Designing a minibinder against a bacterial peroxiredoxin

How can a small protein cover exposed hydrophobic side chains while satisfying the charged and polar groups between them? That is the problem at this site on a bacterial thioredoxin-dependent peroxiredoxin, where tryptophan, phenylalanine and isoleucine lie among lysines, histidines and amides.

Target sequence: MSLKEQLTTLKSKSQSQIPEDIQKTMFDDLKKLGESGIIEGAPKTGEKLKDFTLSNHLGENKSLSELRKKGPVVVTFYRGGWCPYCNLELHAYQAVLQDIKDAGATLVAITPELPDESLTTSERHGLKFEVLTDTNSDYAREIGIVFTLSEELRSIYESFGIKVEKHNGKGQFDLPLAATFVVDTDGTIACAFVEADYKLRAEPSDVVNVLKTLVK

Starting binder, 89 residues: MKKLKFKVEVKNPVTKELIELDVEAEYDPDEDNAIIEADVYDDGVLIGSIYFRKKGDELHRVGSEPYAILLSSEDNADKIFEKIVERLR

Predicted complex (target, then binder):
Amino acid sequence: MSLKEQLTTLKSKSQSQIPEDIQKTMFDDLKKLGESGIIEGAPKTGEKLKDFTLSNHLGENKSLSELRKKGPVVVTFYRGGWCPYCNLELHAYQAVLQDIKDAGATLVAITPELPDESLTTSERHGLKFEVLTDTNSDYAREIGIVFTLSEELRSIYESFGIKVEKHNGKGQFDLPLAATFVVDTDGTIACAFVEADYKLRAEPSDVVNVLKTLVK
Amino acid sequence: MKKLKFKVEVKNPVTKELIELDVEAEYDPDEDNAIIEADVYDDGVLIGSIYFRKKGDELHRVGSEPYAILLSSEDNADKIFEKIVERLR
Repeated sequence: MSLKEQLTTLKSKSQSQIPEDIQKTMFDDLKKLGESGIIEGAPKTGEKLKDFTLSNHLGENKSLSELRKKGPVVVTFYRGGWCPYCNLELHAYQAVLQDIKDAGATLVAITPELPDESLTTSERHGLKFEVLTDTNSDYAREIGIVFTLSEELRSIYESFGIKVEKHNGKGQFDLPLAATFVVDTDGTIACAFVEADYKLRAEPSDVVNVLKTLVK
Repeated sequence: MKKLKFKVEVKNPVTKELIELDVEAEYDPDEDNAIIEADVYDDGVLIGSIYFRKKGDELHRVGSEPYAILLSSEDNADKIFEKIVERLR
């Protein structure tokens, strides 16, 4: 089953569990975000993706510049382990991780979610790729894919039982777009998937296909 | 391998409706400190998982992975884990 099919199924189940007026508010907020110019300002195919140095749960620093010396790098942003759509995406990438490696590439995931002292998202889900913490969304903001969760959505998320500050830190309501970038060894973005709607994700098999087109 | 299977009642955090969920896990009682996955179903549909470790006689919740809003609720996740602890004691 493709990630797109799994996301569609999740969307349908969520619609049955959320009152229509709340759904409309969430939809209107996504529409406003899409119309804000954030997509137009995001990194694009043909541009160089700015370098990062971010830590994994062990405190080890990973940088894009070092990673791309070994081959192309797939950089994917996710909101946090509280997000059902993000969890489906991370598992879908795990399912194709060997294909990514066979194409000579490295996969890293970036999230503002702070690591749990006792267990990380990677340990909980059995992920075999790096998950890096973008504390306070500093890197996502630098590349222009950050937004601040509106007061109205904060209230809606809390009604769902989701407390964003617990995951990201006190006072932290910035979230990245769930973007994916395929970065070639010279730092050039070969493919960019950027959507305002957090329910939409790049299909991991499409990412693998892009990787197969890159010159070694 | 041991099996854990039970029902738990939780509240839809938005509509306040009471929902009965099925919880299932399978684990090796001789394997200490391994991550154990308890799968949670709503009317036969997997809606997420609760992860925990067994260290001797103690259970340590290590997280959850929601696939639906019902399990994104921390209160619901806590209630399910409390029931797991009761069933394994």

All structures and outcomes here are computed rather than measured, with each mutation's effect inferred from a model's assessment of the predicted interface. Each variant is made from, and compared with, the best design so far, called the current lead. Residues belong to the binder unless marked as the target's.

1. What does I to F at position 69 do? Prediction: Computed binding rises sharply, and this variant becomes the current lead. In its loop, isoleucine rests against target I18 and F160. Phenylalanine keeps both, reaches target S14 and Q17, and forms a backbone hydrogen bond to that serine. The larger ring probably fills this partly hydrophobic surface better.

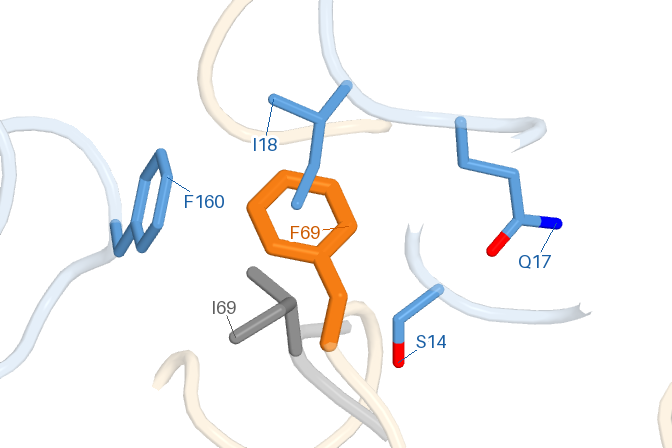
I to F at position 69, with the old side chain gray, the new one orange, and target S14, Q17, I18 and F160 blue. In every panel, a dashed line is a polar contact in that particular model; the discussion ignores those that don't recur across predictions.

2. What about S to A at position 72? Prediction: Binding weakens. Either loop residue touches target I162. Elsewhere, E74 gains contacts while F69 loses target S14, but nothing at position 72 clearly explains the cost of removing the hydroxyl.

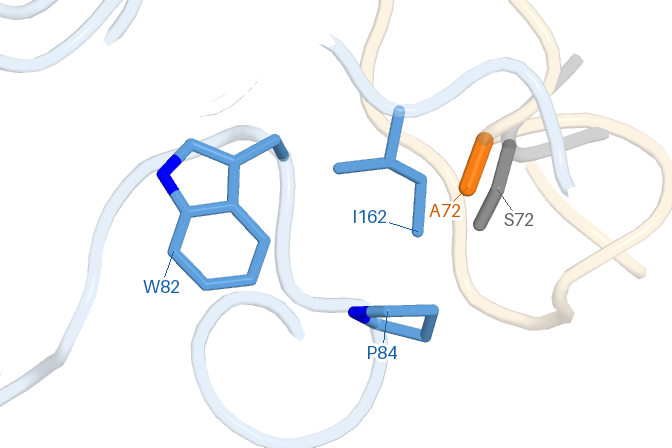
S to A at position 72, with target W82, P84 and I162.

3. What if E to R at position 65 accompanies S to A at position 72? Prediction: Computed binding goes down. On strand 5, arginine keeps glutamate's hydrogen bond to target H125 but loses the one to target H91. Since the alanine is unfavorable alone, the charge reversal's share is unclear.

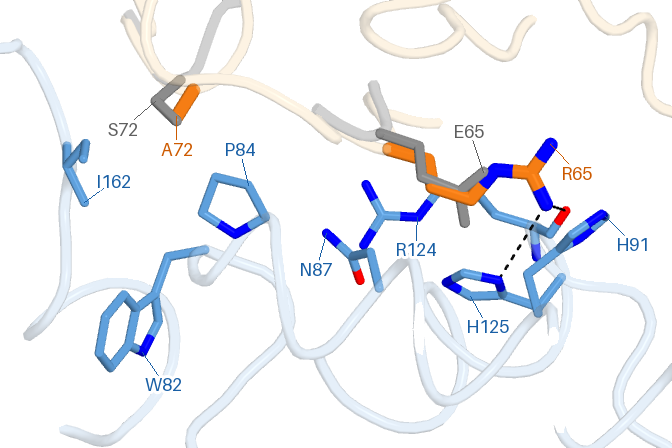
E to R at position 65 and S to A at position 72, with target residues including H91, H125 and I162.

4. How does D to E at position 43 fare? Prediction: The variant binds more weakly. The loop aspartate only grazes target K13, whereas the longer glutamate forms a salt bridge with it. That apparent gain leaves the outcome unexplained.

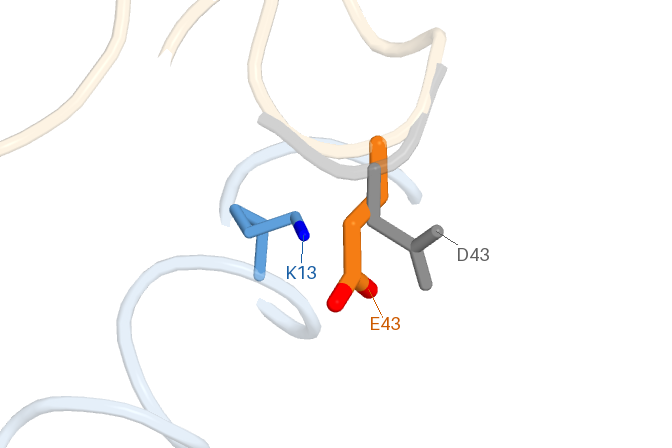
D to E at position 43, with target K13.

5. What follows from I to L at position 35 plus S to A at position 72? Prediction: The pair weakens binding. Isoleucine skims target E123 from a loop, and leucine adds only a faint touch on target L119. A72 stays against target I162 and may account for the decline.

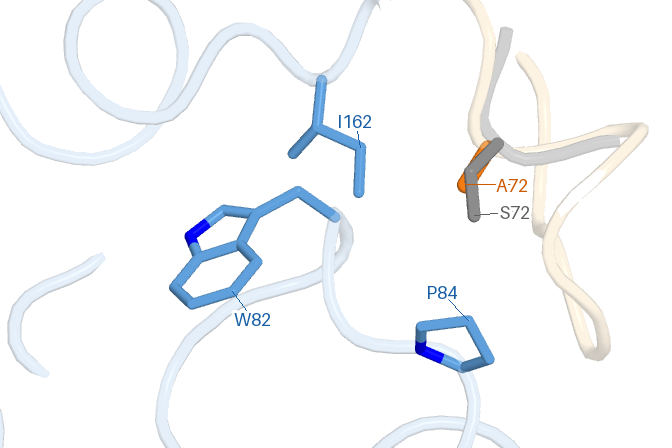
S to A at position 72, beside target W82, P84 and I162.

6. What about V to L at position 45 with Y to F at position 51? Prediction: Binding strengthens, and both strand 4 mutations carry forward. Valine meets target K13, while leucine also reaches target T9 and L10. The ring at 51 stays against target R124 without its hydroxyl. Wider nonpolar coverage plausibly helps, though neither mutation is tested alone.

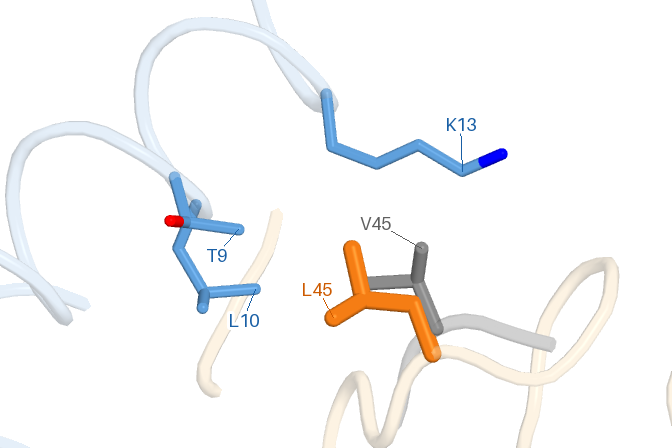
V to L at position 45, with target T9, L10 and K13.

7. How do V to A at position 62 and S to A at position 72 combine? Prediction: Computed binding is about unchanged, and the current lead stays. Shortening residue 62 loosens strand 5 against target L119, and A72 lacks the hydrogen bond that serine makes here to the backbone of target W82. New E74 contacts with target K163 and H167 may compensate.

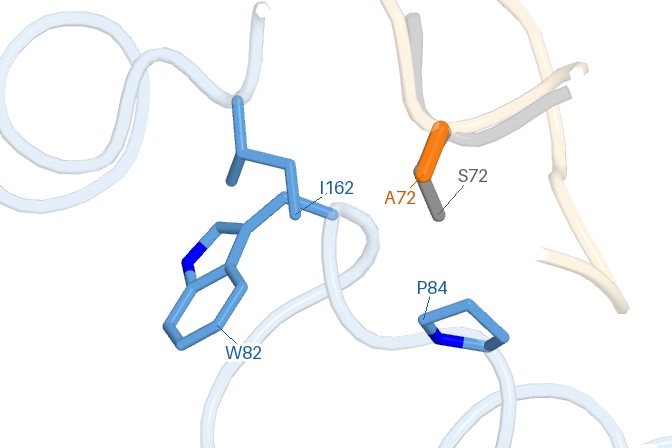
S to A at position 72, near target W82, P84 and I162.

8. What comes of E to R at position 65 with D to E at position 75? Prediction: Binding is weaker. Arginine trades hydrogen bonds with target H91 and H125 for one to the backbone of target R124. Helix residue 75 makes no lasting contact either way, so the lost histidine bonds are the likelier cause.

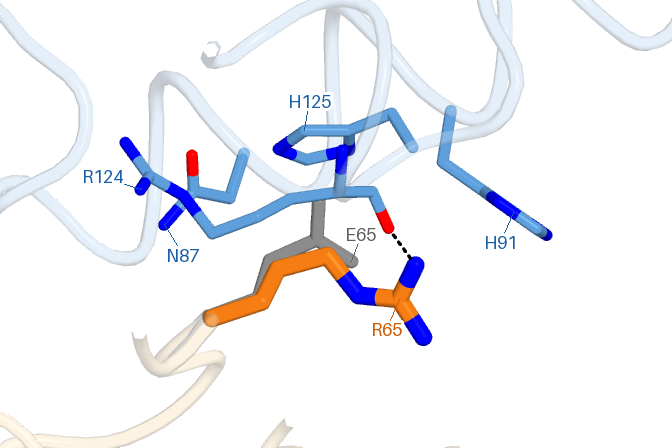
E to R at position 65, with target N87, H91, R124 and H125.

9. What about P to Q at position 13 with S to M at position 72? Prediction: Computed binding falls steeply. In the current lead, these loop residues meet target F160 and target W82 and I162, respectively. The variant cannot be placed reliably, so lost proline rigidity and crowding by methionine are only possibilities.

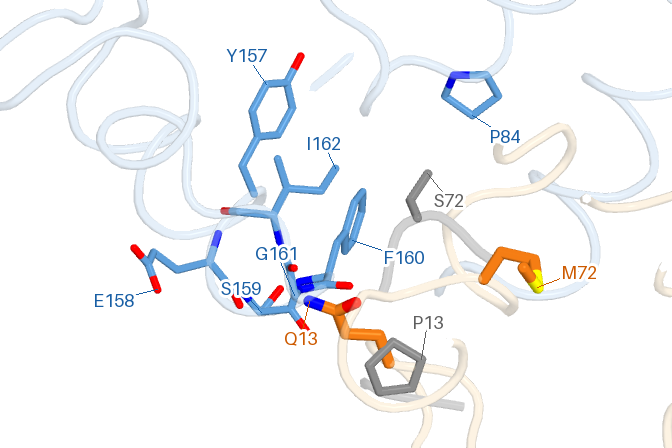
P to Q at position 13 and S to M at position 72, laid onto the earlier pose near target P84, F160 and I162.

10. What do Y to T at position 67 and A to G at position 68 do? Prediction: The variant binds more tightly and becomes the current lead. Tyrosine contacts target L10, N87, L88 and H91, of which threonine keeps only L88. Glycine, like alanine, just brushes target L10 and P84. Lost contacts do not explain a gain, but a smaller, more flexible loop may settle more easily.

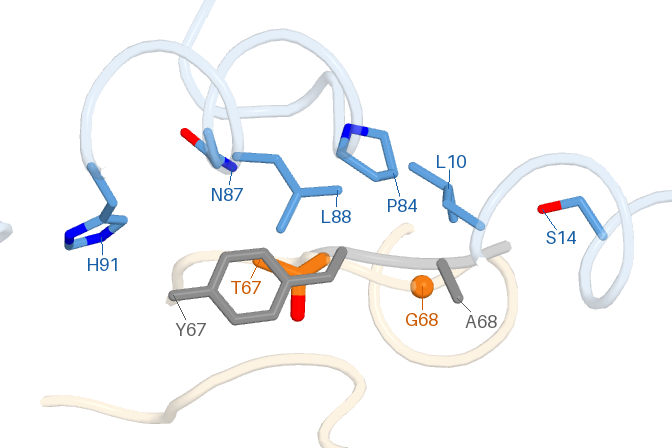
Y to T at position 67 and A to G at position 68, with target residues including L10, P84 and L88.

11. How does V to I at position 14 fare with G to E at position 68? Prediction: Binding weakens greatly. Loop residue 14 keeps target P19 and F160. Glutamate presses against target L10 and K13, while D42 loses its hydrogen bond to target Q17. Bulk at 68 may disturb nearby contacts.

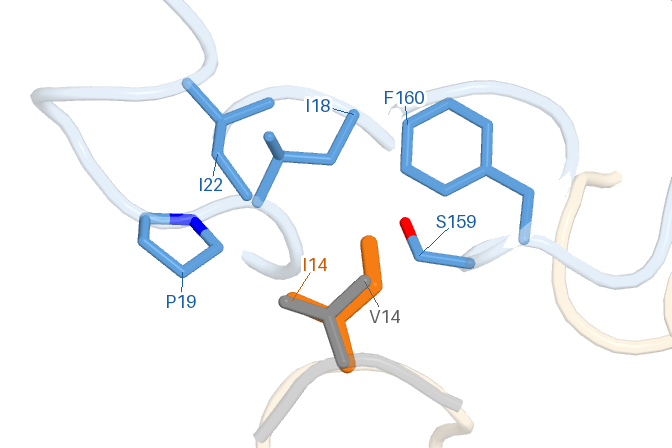
V to I at position 14, with target I18, P19, I22, S159 and F160.

12. What about I to L at position 35 with V to A at position 62? Prediction: Computed binding holds roughly level, and neither mutation is kept. Leucine retains target E123 and adds target L119, which residue 62 still touches. Both positions seem tolerant of modest nonpolar changes.

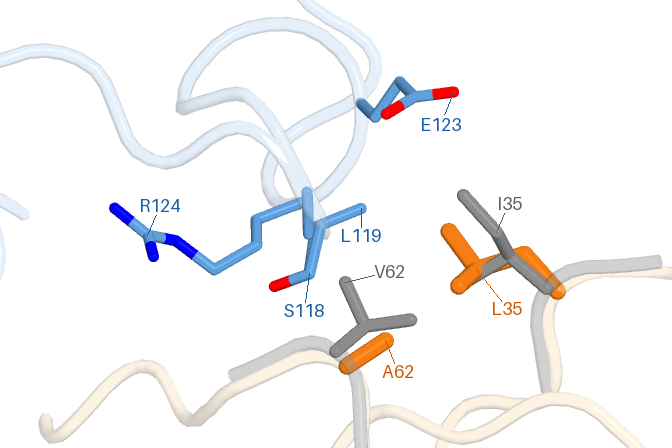
I to L at position 35 and V to A at position 62, with target S118, L119, E123 and R124.

13. What if V to A at position 62 accompanies P to S at position 66? Prediction: The pair weakens binding. On strand 5, serine preserves the backbone hydrogen bond to target N87 but loses proline's contact with target W82. As A62 is tolerated in other variants, the missing ring-against-ring packing probably matters more.

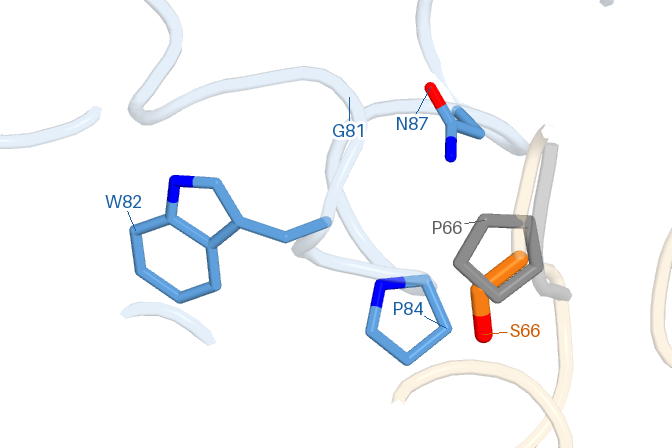
P to S at position 66, with target G81, W82, P84 and N87.

14. What follows from N to G at position 12 and D to G at position 42? Prediction: Computed binding drops sharply. Both strand residues lose hydrogen bonds to target Q17, and the salt bridge from D42 to target K13 disappears. Glycine may also loosen the strands, and the mutations' shares cannot be separated.

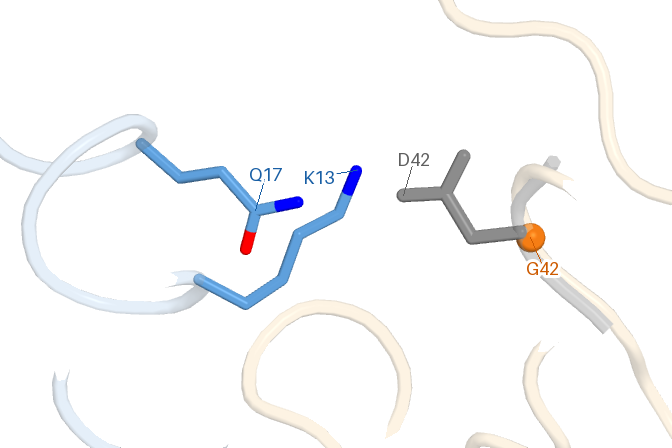
D to G at position 42, with target K13 and Q17.

15. How do S to A at position 72 and D to E at position 78 combine? Prediction: Binding is much the same, so the current lead stands. Alanine keeps target I162 and adds target P84, both nonpolar partners. Neither acid at helix position 78 engages the target steadily.

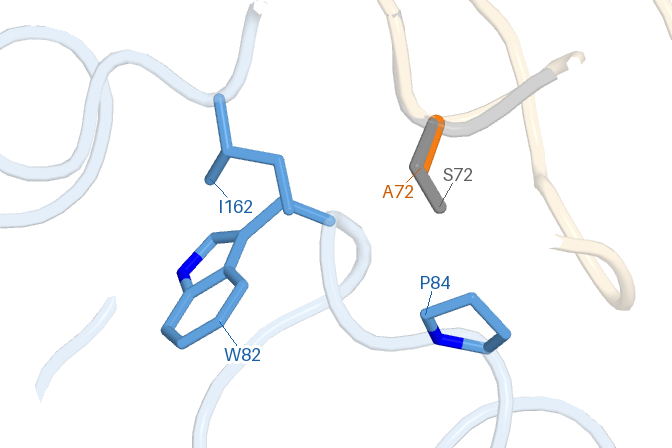
S to A at position 72, alongside target W82, P84 and I162.

16. What about P to Q at position 66 with T to V at position 67? Prediction: The variant binds far more weakly. The binder shifts, and its hold on target W82, N87 and L88 through these positions gives way to glancing contacts. E65 also loses target H91. Proline may help position this whole segment, though valine could share the blame.

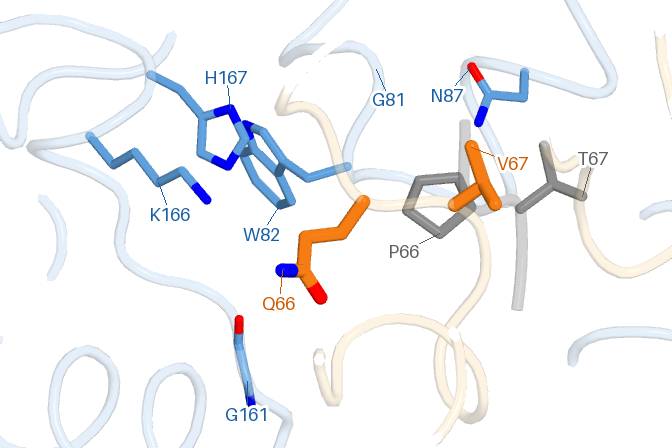
P to Q at position 66 and T to V at position 67, with the old binder laid onto the new pose near target G81, W82 and N87.

17. What do F to Y at position 51 and G to I at position 68 do? Prediction: Computed binding goes far down. Either ring at 51 only grazes the target. Isoleucine lodges against target L10, K13 and S14, while F69 loses that serine. As with glutamate, crowding at 68 is plausible but not isolated.

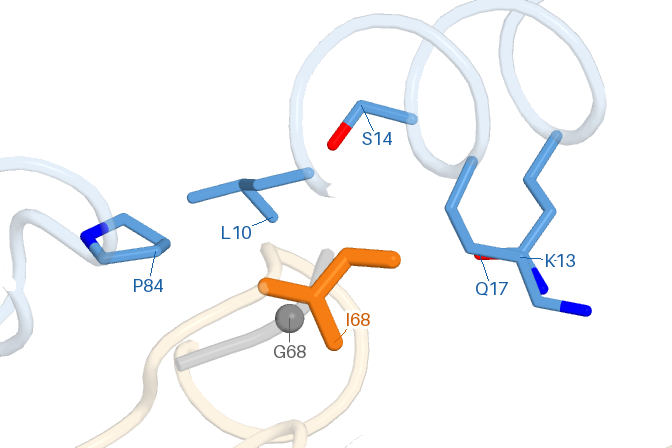
G to I at position 68, with target L10, K13, S14, Q17 and P84.

The best design overall is variant 10, predicted to bind far more tightly than the start, with a confidently modelled interface. It carries L45, F51, T67, G68 and F69.

Final sequence: MKKLKFKVEVKNPVTKELIELDVEAEYDPDEDNAIIEADVYDDGLLIGSIFFRKKGDELHRVGSEPTGFLLSSEDNADKIFEKIVERLR

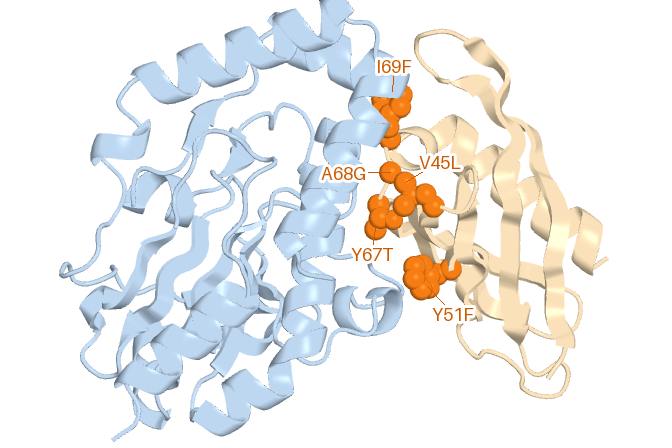
The final complex, with the target pale blue, the binder pale orange and mutated side chains as orange spheres.

What does this target want from a binder? The predictions favor an aromatic ring at 69 against target I18 and F160, the only gain traced to a single mutation, with P13 and V14 also covering target F160. They favor proline at 66 against target W82 and, as pairs, L45 with F51 and small T67 with G68. The favored polar groups are N12 and D42 toward target Q17, D42 also toward target K13, and E65 toward target H91. E74 pairs with target K166 but is never varied.

The predictions argue against bulk at 68, replacing the prolines at 13 and 66, arginine at 65, methionine at 72, and glycines at 12 and 42, although all this evidence comes from paired mutations. Alanine at 72 and glutamate at 43 bring no benefit. Added contacts alone are a poor guide to tighter computed binding.